User: The target is a bacterial Zn-ribbon domain-containing OB-fold protein.

Target sequence: MYVRSAMHKRRWCTLKVALCPVMQHSSWGLMMSKATKIQPRPTTVSEPYWQGCSDKELRLQFCTSCNKHQFYPRIVCSTCGSSELEWQKASGQGTIASFTVVRRGVSEAYTAPYLVALIDLAEGVRMMSQVLTSNPDDGRLRVGANVAVSFVEWSPEMMVPVFTLA

Starting minibinder: NPDEEEELREAREVLELILFILQNMNRFYQANGGEPMAHAFVQMYISAVRKLLENAAEGVLPDPDEVEDIVEAVIFLFKSLVEEFFPGQ

Predicted starting complex, target first:
Amino acid sequence: MYVRSAMHKRRWCTLKVALCPVMQHSSWGLMMSKATKIQPRPTTVSEPYWQGCSDKELRLQFCTSCNKHQFYPRIVCSTCGSSELEWQKASGQGTIASFTVVRRGVSEAYTAPYLVALIDLAEGVRMMSQVLTSNPDDGRLRVGANVAVSFVEWSPEMMVPVFTLA
Amino acid sequence: NPDEEEELREAREVLELILFILQNMNRFYQANGGEPMAHAFVQMYISAVRKLLENAAEGVLPDPDEVEDIVEAVIFLFKSLVEEFFPGQ
Repeated sequence: MYVRSAMHKRRWCTLKVALCPVMQHSSWGLMMSKATKIQPRPTTVSEPYWQGCSDKELRLQFCTSCNKHQFYPRIVCSTCGSSELEWQKASGQGTIASFTVVRRGVSEAYTAPYLVALIDLAEGVRMMSQVLTSNPDDGRLRVGANVAVSFVEWSPEMMVPVFTLA
Repeated sequence: NPDEEEELREAREVLELILFILQNMNRFYQANGGEPMAHAFVQMYISAVRKLLENAAEGVLPDPDEVEDIVEAVIFLFKSLVEEFFPGQ
């Protein structure tokens, strides 16, 4: 049986070591080089998505030239470069592609537990969202689990999608 | 108390590293756009880590379980950024 203070020292070291691969990743330098200037983004391209969230409706862009949905919103199709994009209501159905569990909340505004997840939507695009749960150790919370969208207030005047097990 | 001061120093080093990573991801999203919830999570964790650093400066040791969750979330967020913008890297 070992002293608790020795376990704490090992934990901080372990956490620091876990972060090292981020800065050693080949893409880290590319990310930093493209982050050299903060510019305002045009908000008009994403406005229908956010209006959809306010209306409790998930909206995706659809390219009529290549017949594919896309996310996140862009001024042109990321696949073929066409400007022939329209907004469509999505089904709100998807599966968990990957996730990490947040067991302890960092503020009163974001009640743990929840998952931070990538969701593969039925429309063939991937988005990031929370998966809400009262039990993060639920065996049904796994890659491939079926989920459905609902909407919550992220901050005053901002509704965002979240997902729950379907 | 030297043991507590050393542990606070170690915790602060981890939190400062987390903040450095998050701030660079935040600048990237501001310049390039991307997944809106990924950017929102980055901003949320910046705020959370700054609060933990303020508490540590006042001698309050952060909860290692809470910091571990943040580390795992940051690694997840970085991997998601790489998949979105630098596929095949």

All structures and binding outcomes here are predictions, with no experiment behind them. What does E35D do to the binder?

Advisor: Predicted binding is unchanged. In a binder loop, Asp35 keeps the hydrogen bond that Glu35 makes to the backbone of target Met128, though the shorter side chain no longer reaches Phe71 or Met127. The starting design remains the reference.

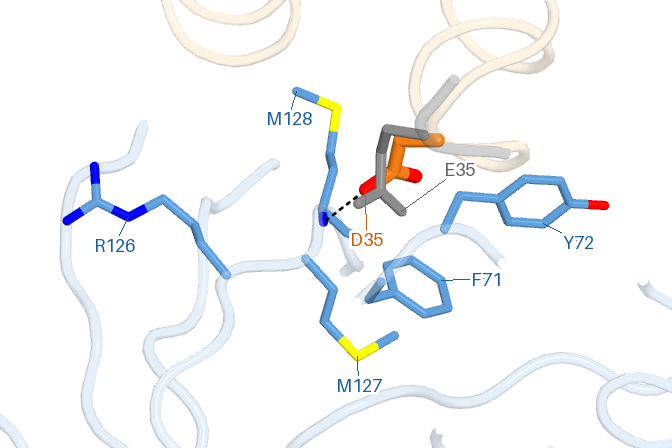
E35D beside target Phe71, Met127 and Met128, with the old side chain gray, the new one orange and target residues blue. Here and below, any dashes link polar atoms that lie close in one sampled model; some don't hold up in repeat predictions, and the text doesn't count them.

User: What about N24L+F76L?

Advisor: The modelled interface deteriorates. In binder helix 1, Leu24 adds target Met31 to its neighbors Trp28 and Met32. In helix 3, Leu76 covers less of the target's strands than Phe76, losing Thr100 and Ala117. That poorer coverage may be the cost, but neither replacement is isolated.

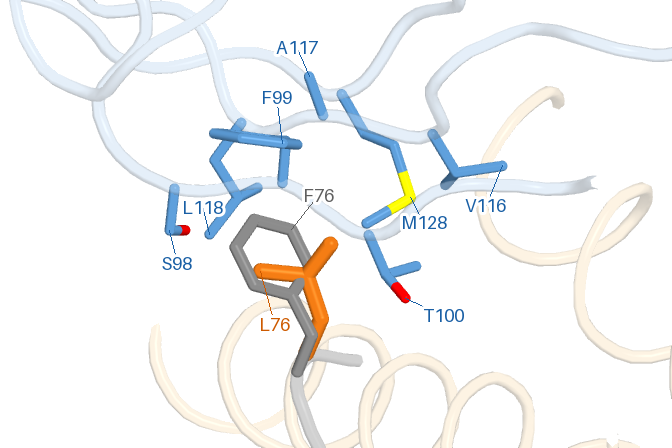
F76L against target Thr100, Val116, Ala117 and Leu118.

User: And D65E+I75Q?

Advisor: This is a predicted loss. In binder helix 3, Glu65 preserves the salt bridge to target Arg11, while Gln75 trades nonpolar contact with target Ala18 for a hydrogen bond to its backbone. The contacts do not reveal which replacement is responsible.

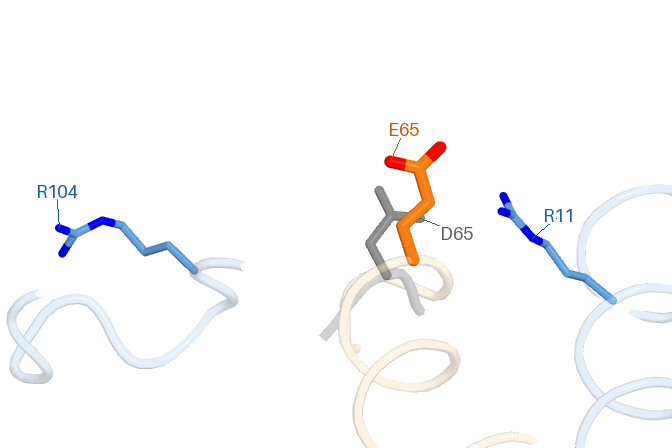
D65E near target Arg11 and Arg104.

User: How does E35P fare?

Advisor: Predicted binding is reduced. Binder Pro35 rests against target Phe71 and Tyr72 but gives up the backbone hydrogen bond to Met128. Since aspartate keeps that bond and is tolerated, its loss is a plausible cause.

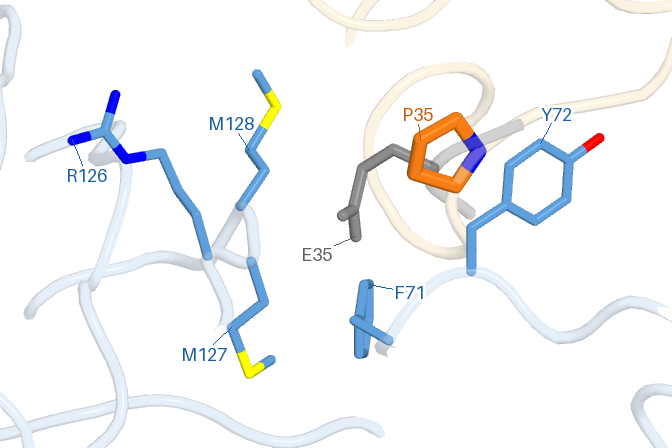
E35P beside target Phe71, Tyr72 and Met128.

User: What happens with E35R+D65L?

Advisor: The mutant shows a predicted loss. Binder Arg35 lies against target Tyr72 and Arg126, near a like charge and without the Met128 hydrogen bond. Binder Leu65 touches target Arg104, and neither it nor binder Glu68 forms a salt bridge with target Arg11. Either site could contribute.

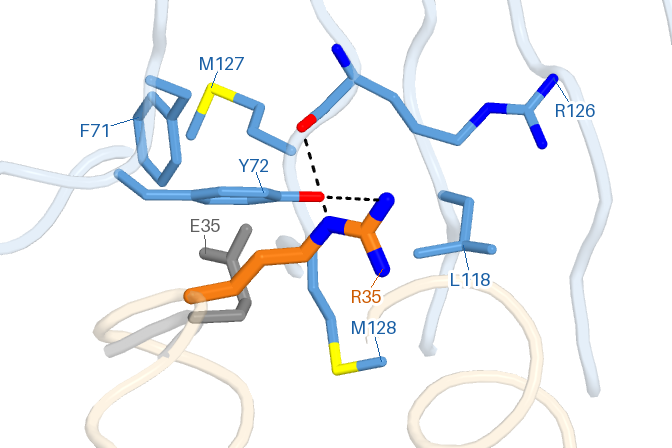
E35R among target Tyr72, Arg126 and Met128.

User: And A11Y+E35G?

Advisor: The modelled interface deteriorates sharply. Tyr11 in binder helix 1 contacts target Trp12, as alanine does, but binder Glu7 loses its hydrogen bond to that ring. Gly35 abandons target Phe71, Met127 and Met128 and only grazes Tyr72. Crowding at one site and a released loop at the other may both matter.

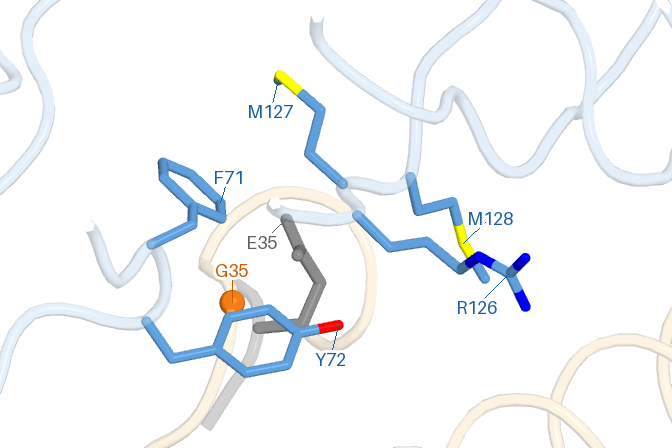
E35G near target Phe71, Tyr72 and Met128.

User: What does F20Y+E66Q do?

Advisor: Predicted binding is improved, and this mutant becomes the reference. Tyr20 in binder helix 1 retains the ring's contacts with target Met23 and Trp28. In helix 3, Gln66 shifts from target Val106 to Arg104 and hydrogen-bonds to the Gly105 backbone. An amide can donate a hydrogen bond where a carboxylate cannot, which may help, though the credit belongs to the pair.

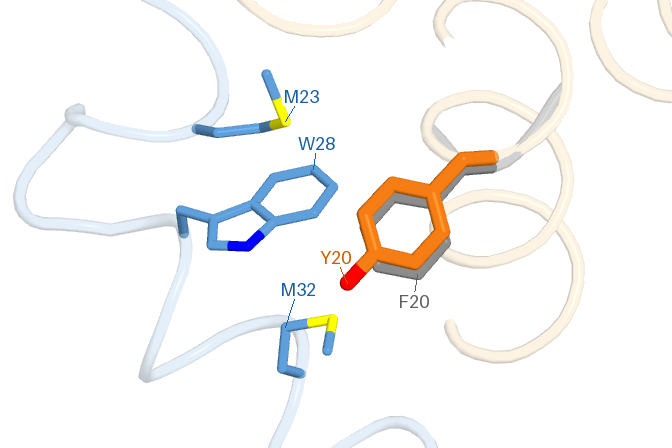
F20Y beside target Met23, Trp28 and Met32.

User: What about E10Q?

Advisor: Predicted binding stays level, so the replacement is not kept. Gln10 in binder helix 1 lies against target Lys9 and Trp12 just as Glu10 does, suggesting that the charge matters little.

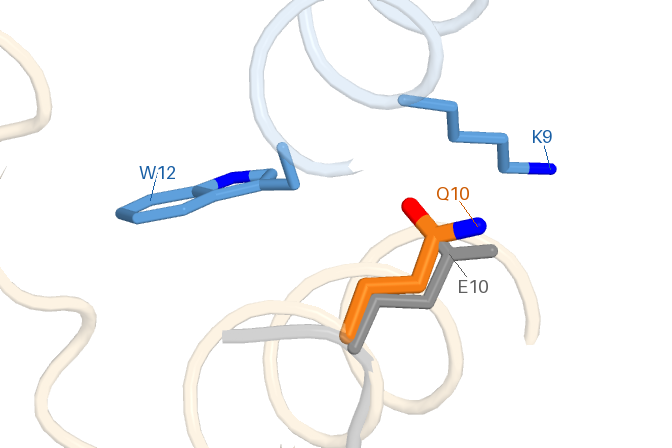
E10Q beside target Lys9 and Trp12.

User: And F76V?

Advisor: It brings a predicted loss. Binder Val76 still reaches target Thr100, Val116 and Leu118, but loses Ser98, Phe99, Ala117 and Met128. As with leucine, a smaller side chain seems unable to cover this broad patch as the aromatic ring does.

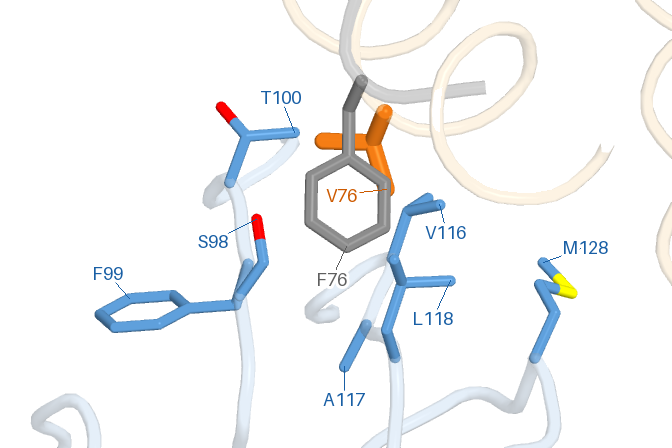
F76V against target Phe99, Thr100, Val116, Leu118 and Met128.

User: How does A31S+F85H fare?

Advisor: The modelled interface improves, and both replacements join the reference. Binder Ala31, in helix 1, only skims the target, whereas the Ser31 hydroxyl allows hydrogen bonds to the backbone of target Ala35 and Lys37. His85 in helix 3 keeps phenylalanine's contact with target Tyr72. The new bonds are a plausible explanation, but serine is not tested alone.

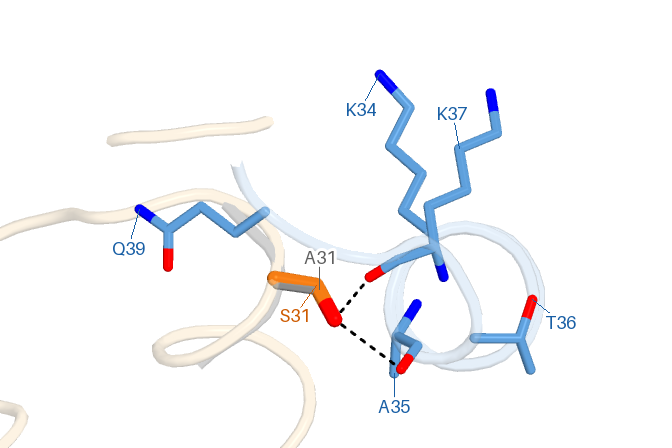
A31S near target Lys34, Ala35 and Lys37.

User: What happens with D65Y+S80L?

Advisor: Predicted binding is reduced. Binder Tyr65 still touches target Arg104 but forfeits the salt bridges to it and Arg11. Leu80 in helix 3 reaches target Met128 as well as Leu118, while binder Ala38 and Phe76 lose Met128. The leucine may therefore displace existing packing, although the effects cannot be separated.

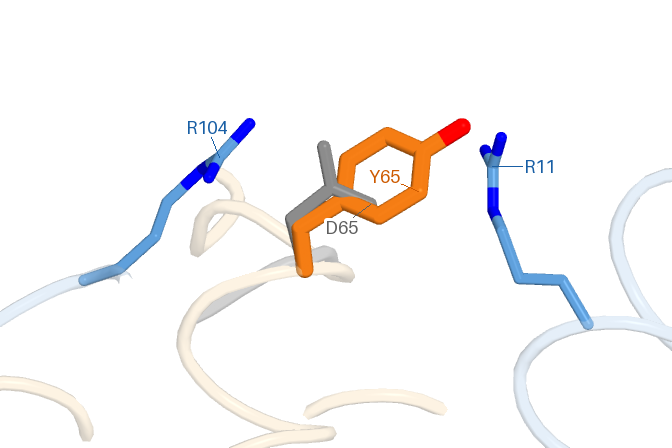
D65Y beside target Arg11 and Arg104.

User: And N24L+F41W?

Advisor: The predicted loss is large. Binder Leu24 again adds target Met31. In binder helix 2, Trp41 keeps target Val116 and Gln130 and gains Tyr114, but loses Met128, Ser129 and Trp154. The larger ring may fit poorly, though Leu24, present in both this and an earlier losing mutant, could share the blame.

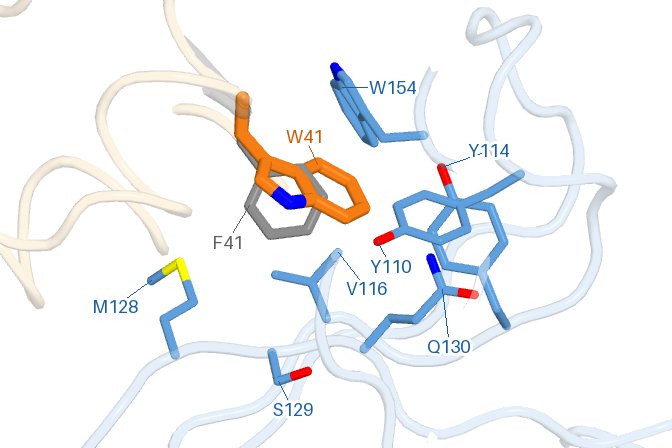
F41W among target Tyr114, Val116, Met128 and Trp154.

User: What does F28S+D65L do?

Advisor: Predicted binding is unchanged, and the reference stands. Ser28 in binder helix 1 keeps target Met31 but loses Lys34. Binder Leu65 touches target Arg104 without aspartate's salt bridges. Those bridges appear dispensable here, so their absence alone is a weak explanation for other losses.

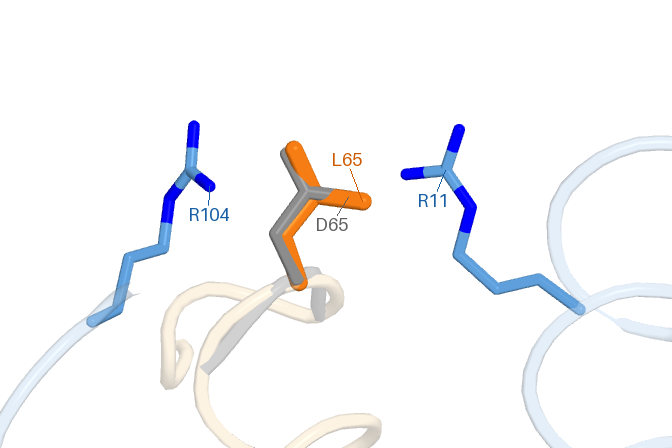
D65L near target Arg11 and Arg104.

User: What about D65Y+A73Y?

Advisor: Predicted binding is greatly reduced. Binder Tyr65 exchanges its salt bridges for packing against target Arg11 and Arg104 and a hydrogen bond to Arg11. In helix 3, Ala73 only brushes target Thr100, whereas Tyr73 presses on Val116, and binder Phe76 loses target Leu118. Added bulk may disturb the phenylalanine's seat, but A73Y is not isolated.

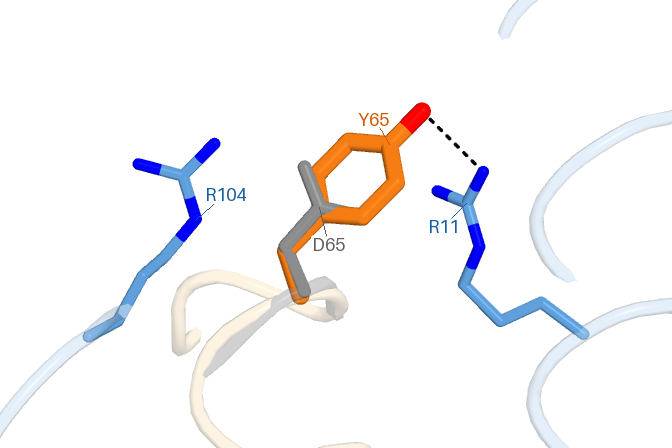
D65Y with target Arg11 and Arg104.

User: And F41Y+D69V?

Advisor: The modelled interface deteriorates. Binder Tyr41 keeps most of phenylalanine's contacts, losing target Ser129. Val69 in helix 3 touches target Val102 and Arg104 but cannot make aspartate's hydrogen bonds to the Arg103 and Arg104 backbone. Either the missing bonds or the added hydroxyl in a largely nonpolar site could be responsible.

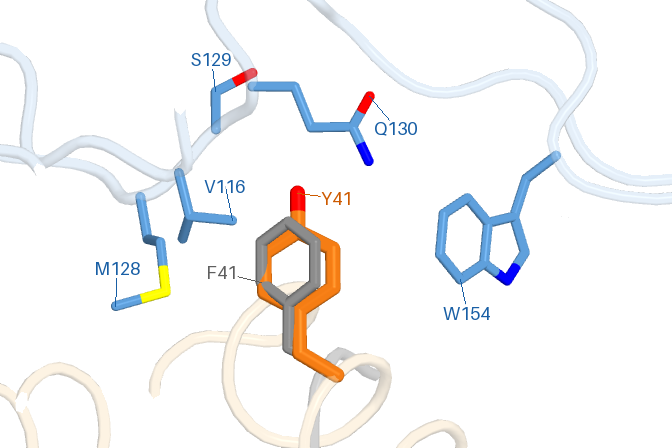
F41Y among target Val116, Met128, Ser129 and Trp154.

User: How does D3W+I75V fare?

Advisor: There is no clear predicted change, and neither replacement is kept. Trp3 in binder helix 1 reaches target Met1, where Asp3 has no lasting contact. The shorter Val75 draws away from target Ala18, only grazing it and Val22. Both effects may be small, or they may cancel.

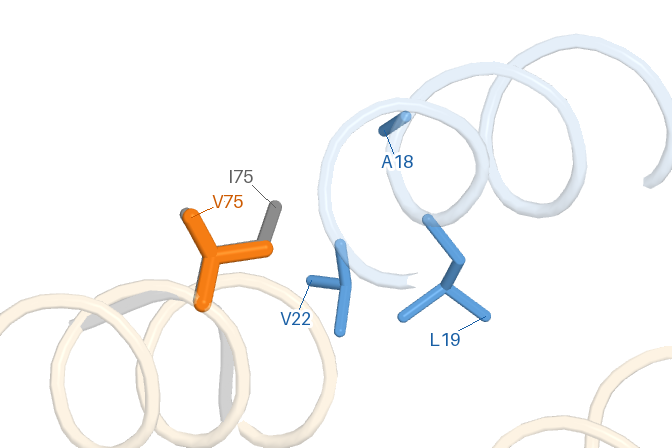
I75V near target Ala18, Leu19 and Val22.

User: What happens with F28D+M37W?

Advisor: A large predicted loss follows. Binder Asp28 keeps target Met31 and loses Lys34, like the tolerated serine. In helix 2, Trp37 stays on target Met128 but leaves Trp154 and Val160 for Ser129 and Gln130. A rigid ring may not fit where flexible methionine does, though the new charge at binder position 28 could also hurt.

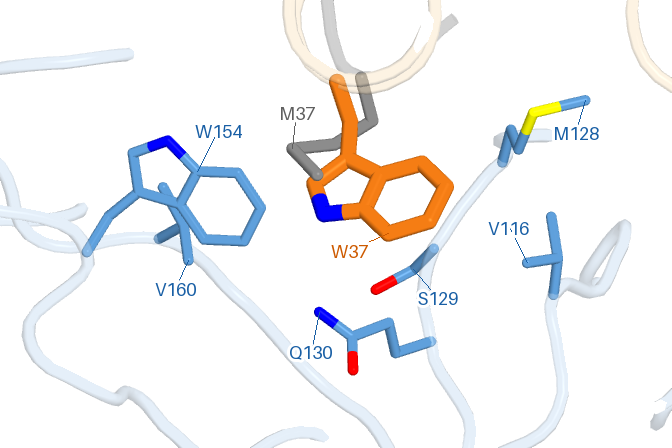
M37W among target Met128, Gln130, Trp154 and Val160.

User: What does E35D do on the current reference?

Advisor: It gives a predicted gain and is carried forward. Binder Asp35 keeps the backbone hydrogen bond to target Met128 and packs against that residue instead of Phe71 and Met127. The same replacement is neutral in the starting design, and the contacts do not clearly explain the difference.

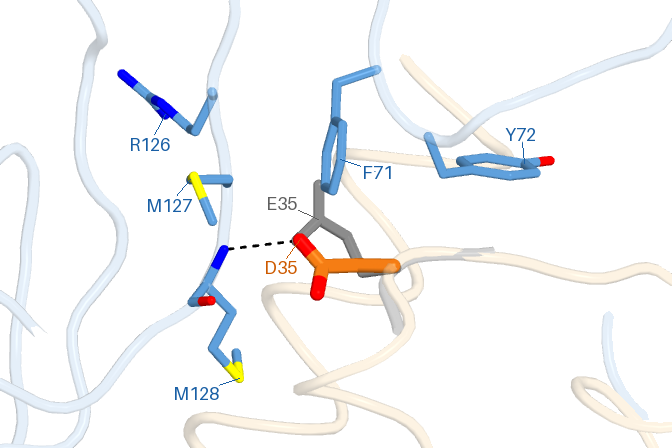
E35D beside target Phe71, Met127 and Met128.

User: Which design is best overall?

Advisor: The one carrying F20Y+A31S+E35D+E66Q+F85H. Its predicted binding is much improved over the start, and its interface is modelled with confidence.

Final sequence: NPDEEEELREAREVLELILYILQNMNRFYQSNGGDPMAHAFVQMYISAVRKLLENAAEGVLPDPDQVEDIVEAVIFLFKSLVEEHFPGQ

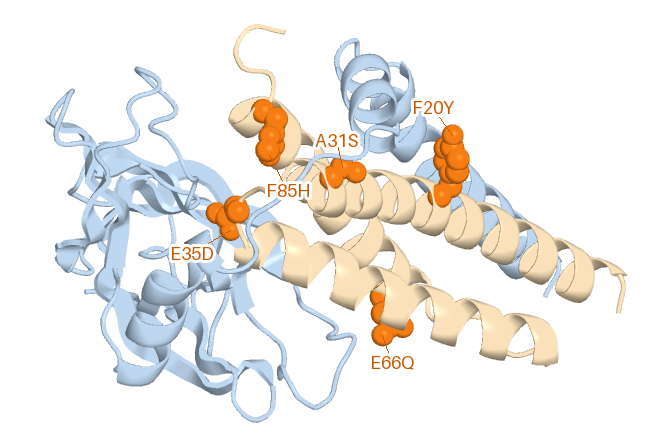
The final complex, with the target pale blue, the binder pale orange and side chains that differ from the start as orange spheres.

User: What does this target want from a binder?

Advisor: The predictions favor closely fitted hydrophobic side chains on the target's strands: binder Phe76 across target Val116, Leu118 and Met128, and binder Met37 and Phe41 against target Met128 and Trp154. The evidence is most direct for Phe76. Binder Val14, Leu17, Ile21, Val71 and Phe78 cover the target's helices, although no mutant tests them, and an aromatic ring at binder position 20 sits alongside.

Around that core, they favor polar side chains that hydrogen-bond to the target's backbone: binder Asp35 to Met128, Ser31 to Lys37, Gln66 to Gly105, and Asp69 to Arg103 and Arg104. Of these, only position 35 is varied alone. The charges at binder positions 10 and 65 seem less important.

The predictions disfavor shrinking binder Phe76 or giving up the hydrogen bond at position 35. Less certainly, since the evidence comes from paired replacements, they also disfavor extra bulk at binder positions 11, 37, 41, 73 and 80.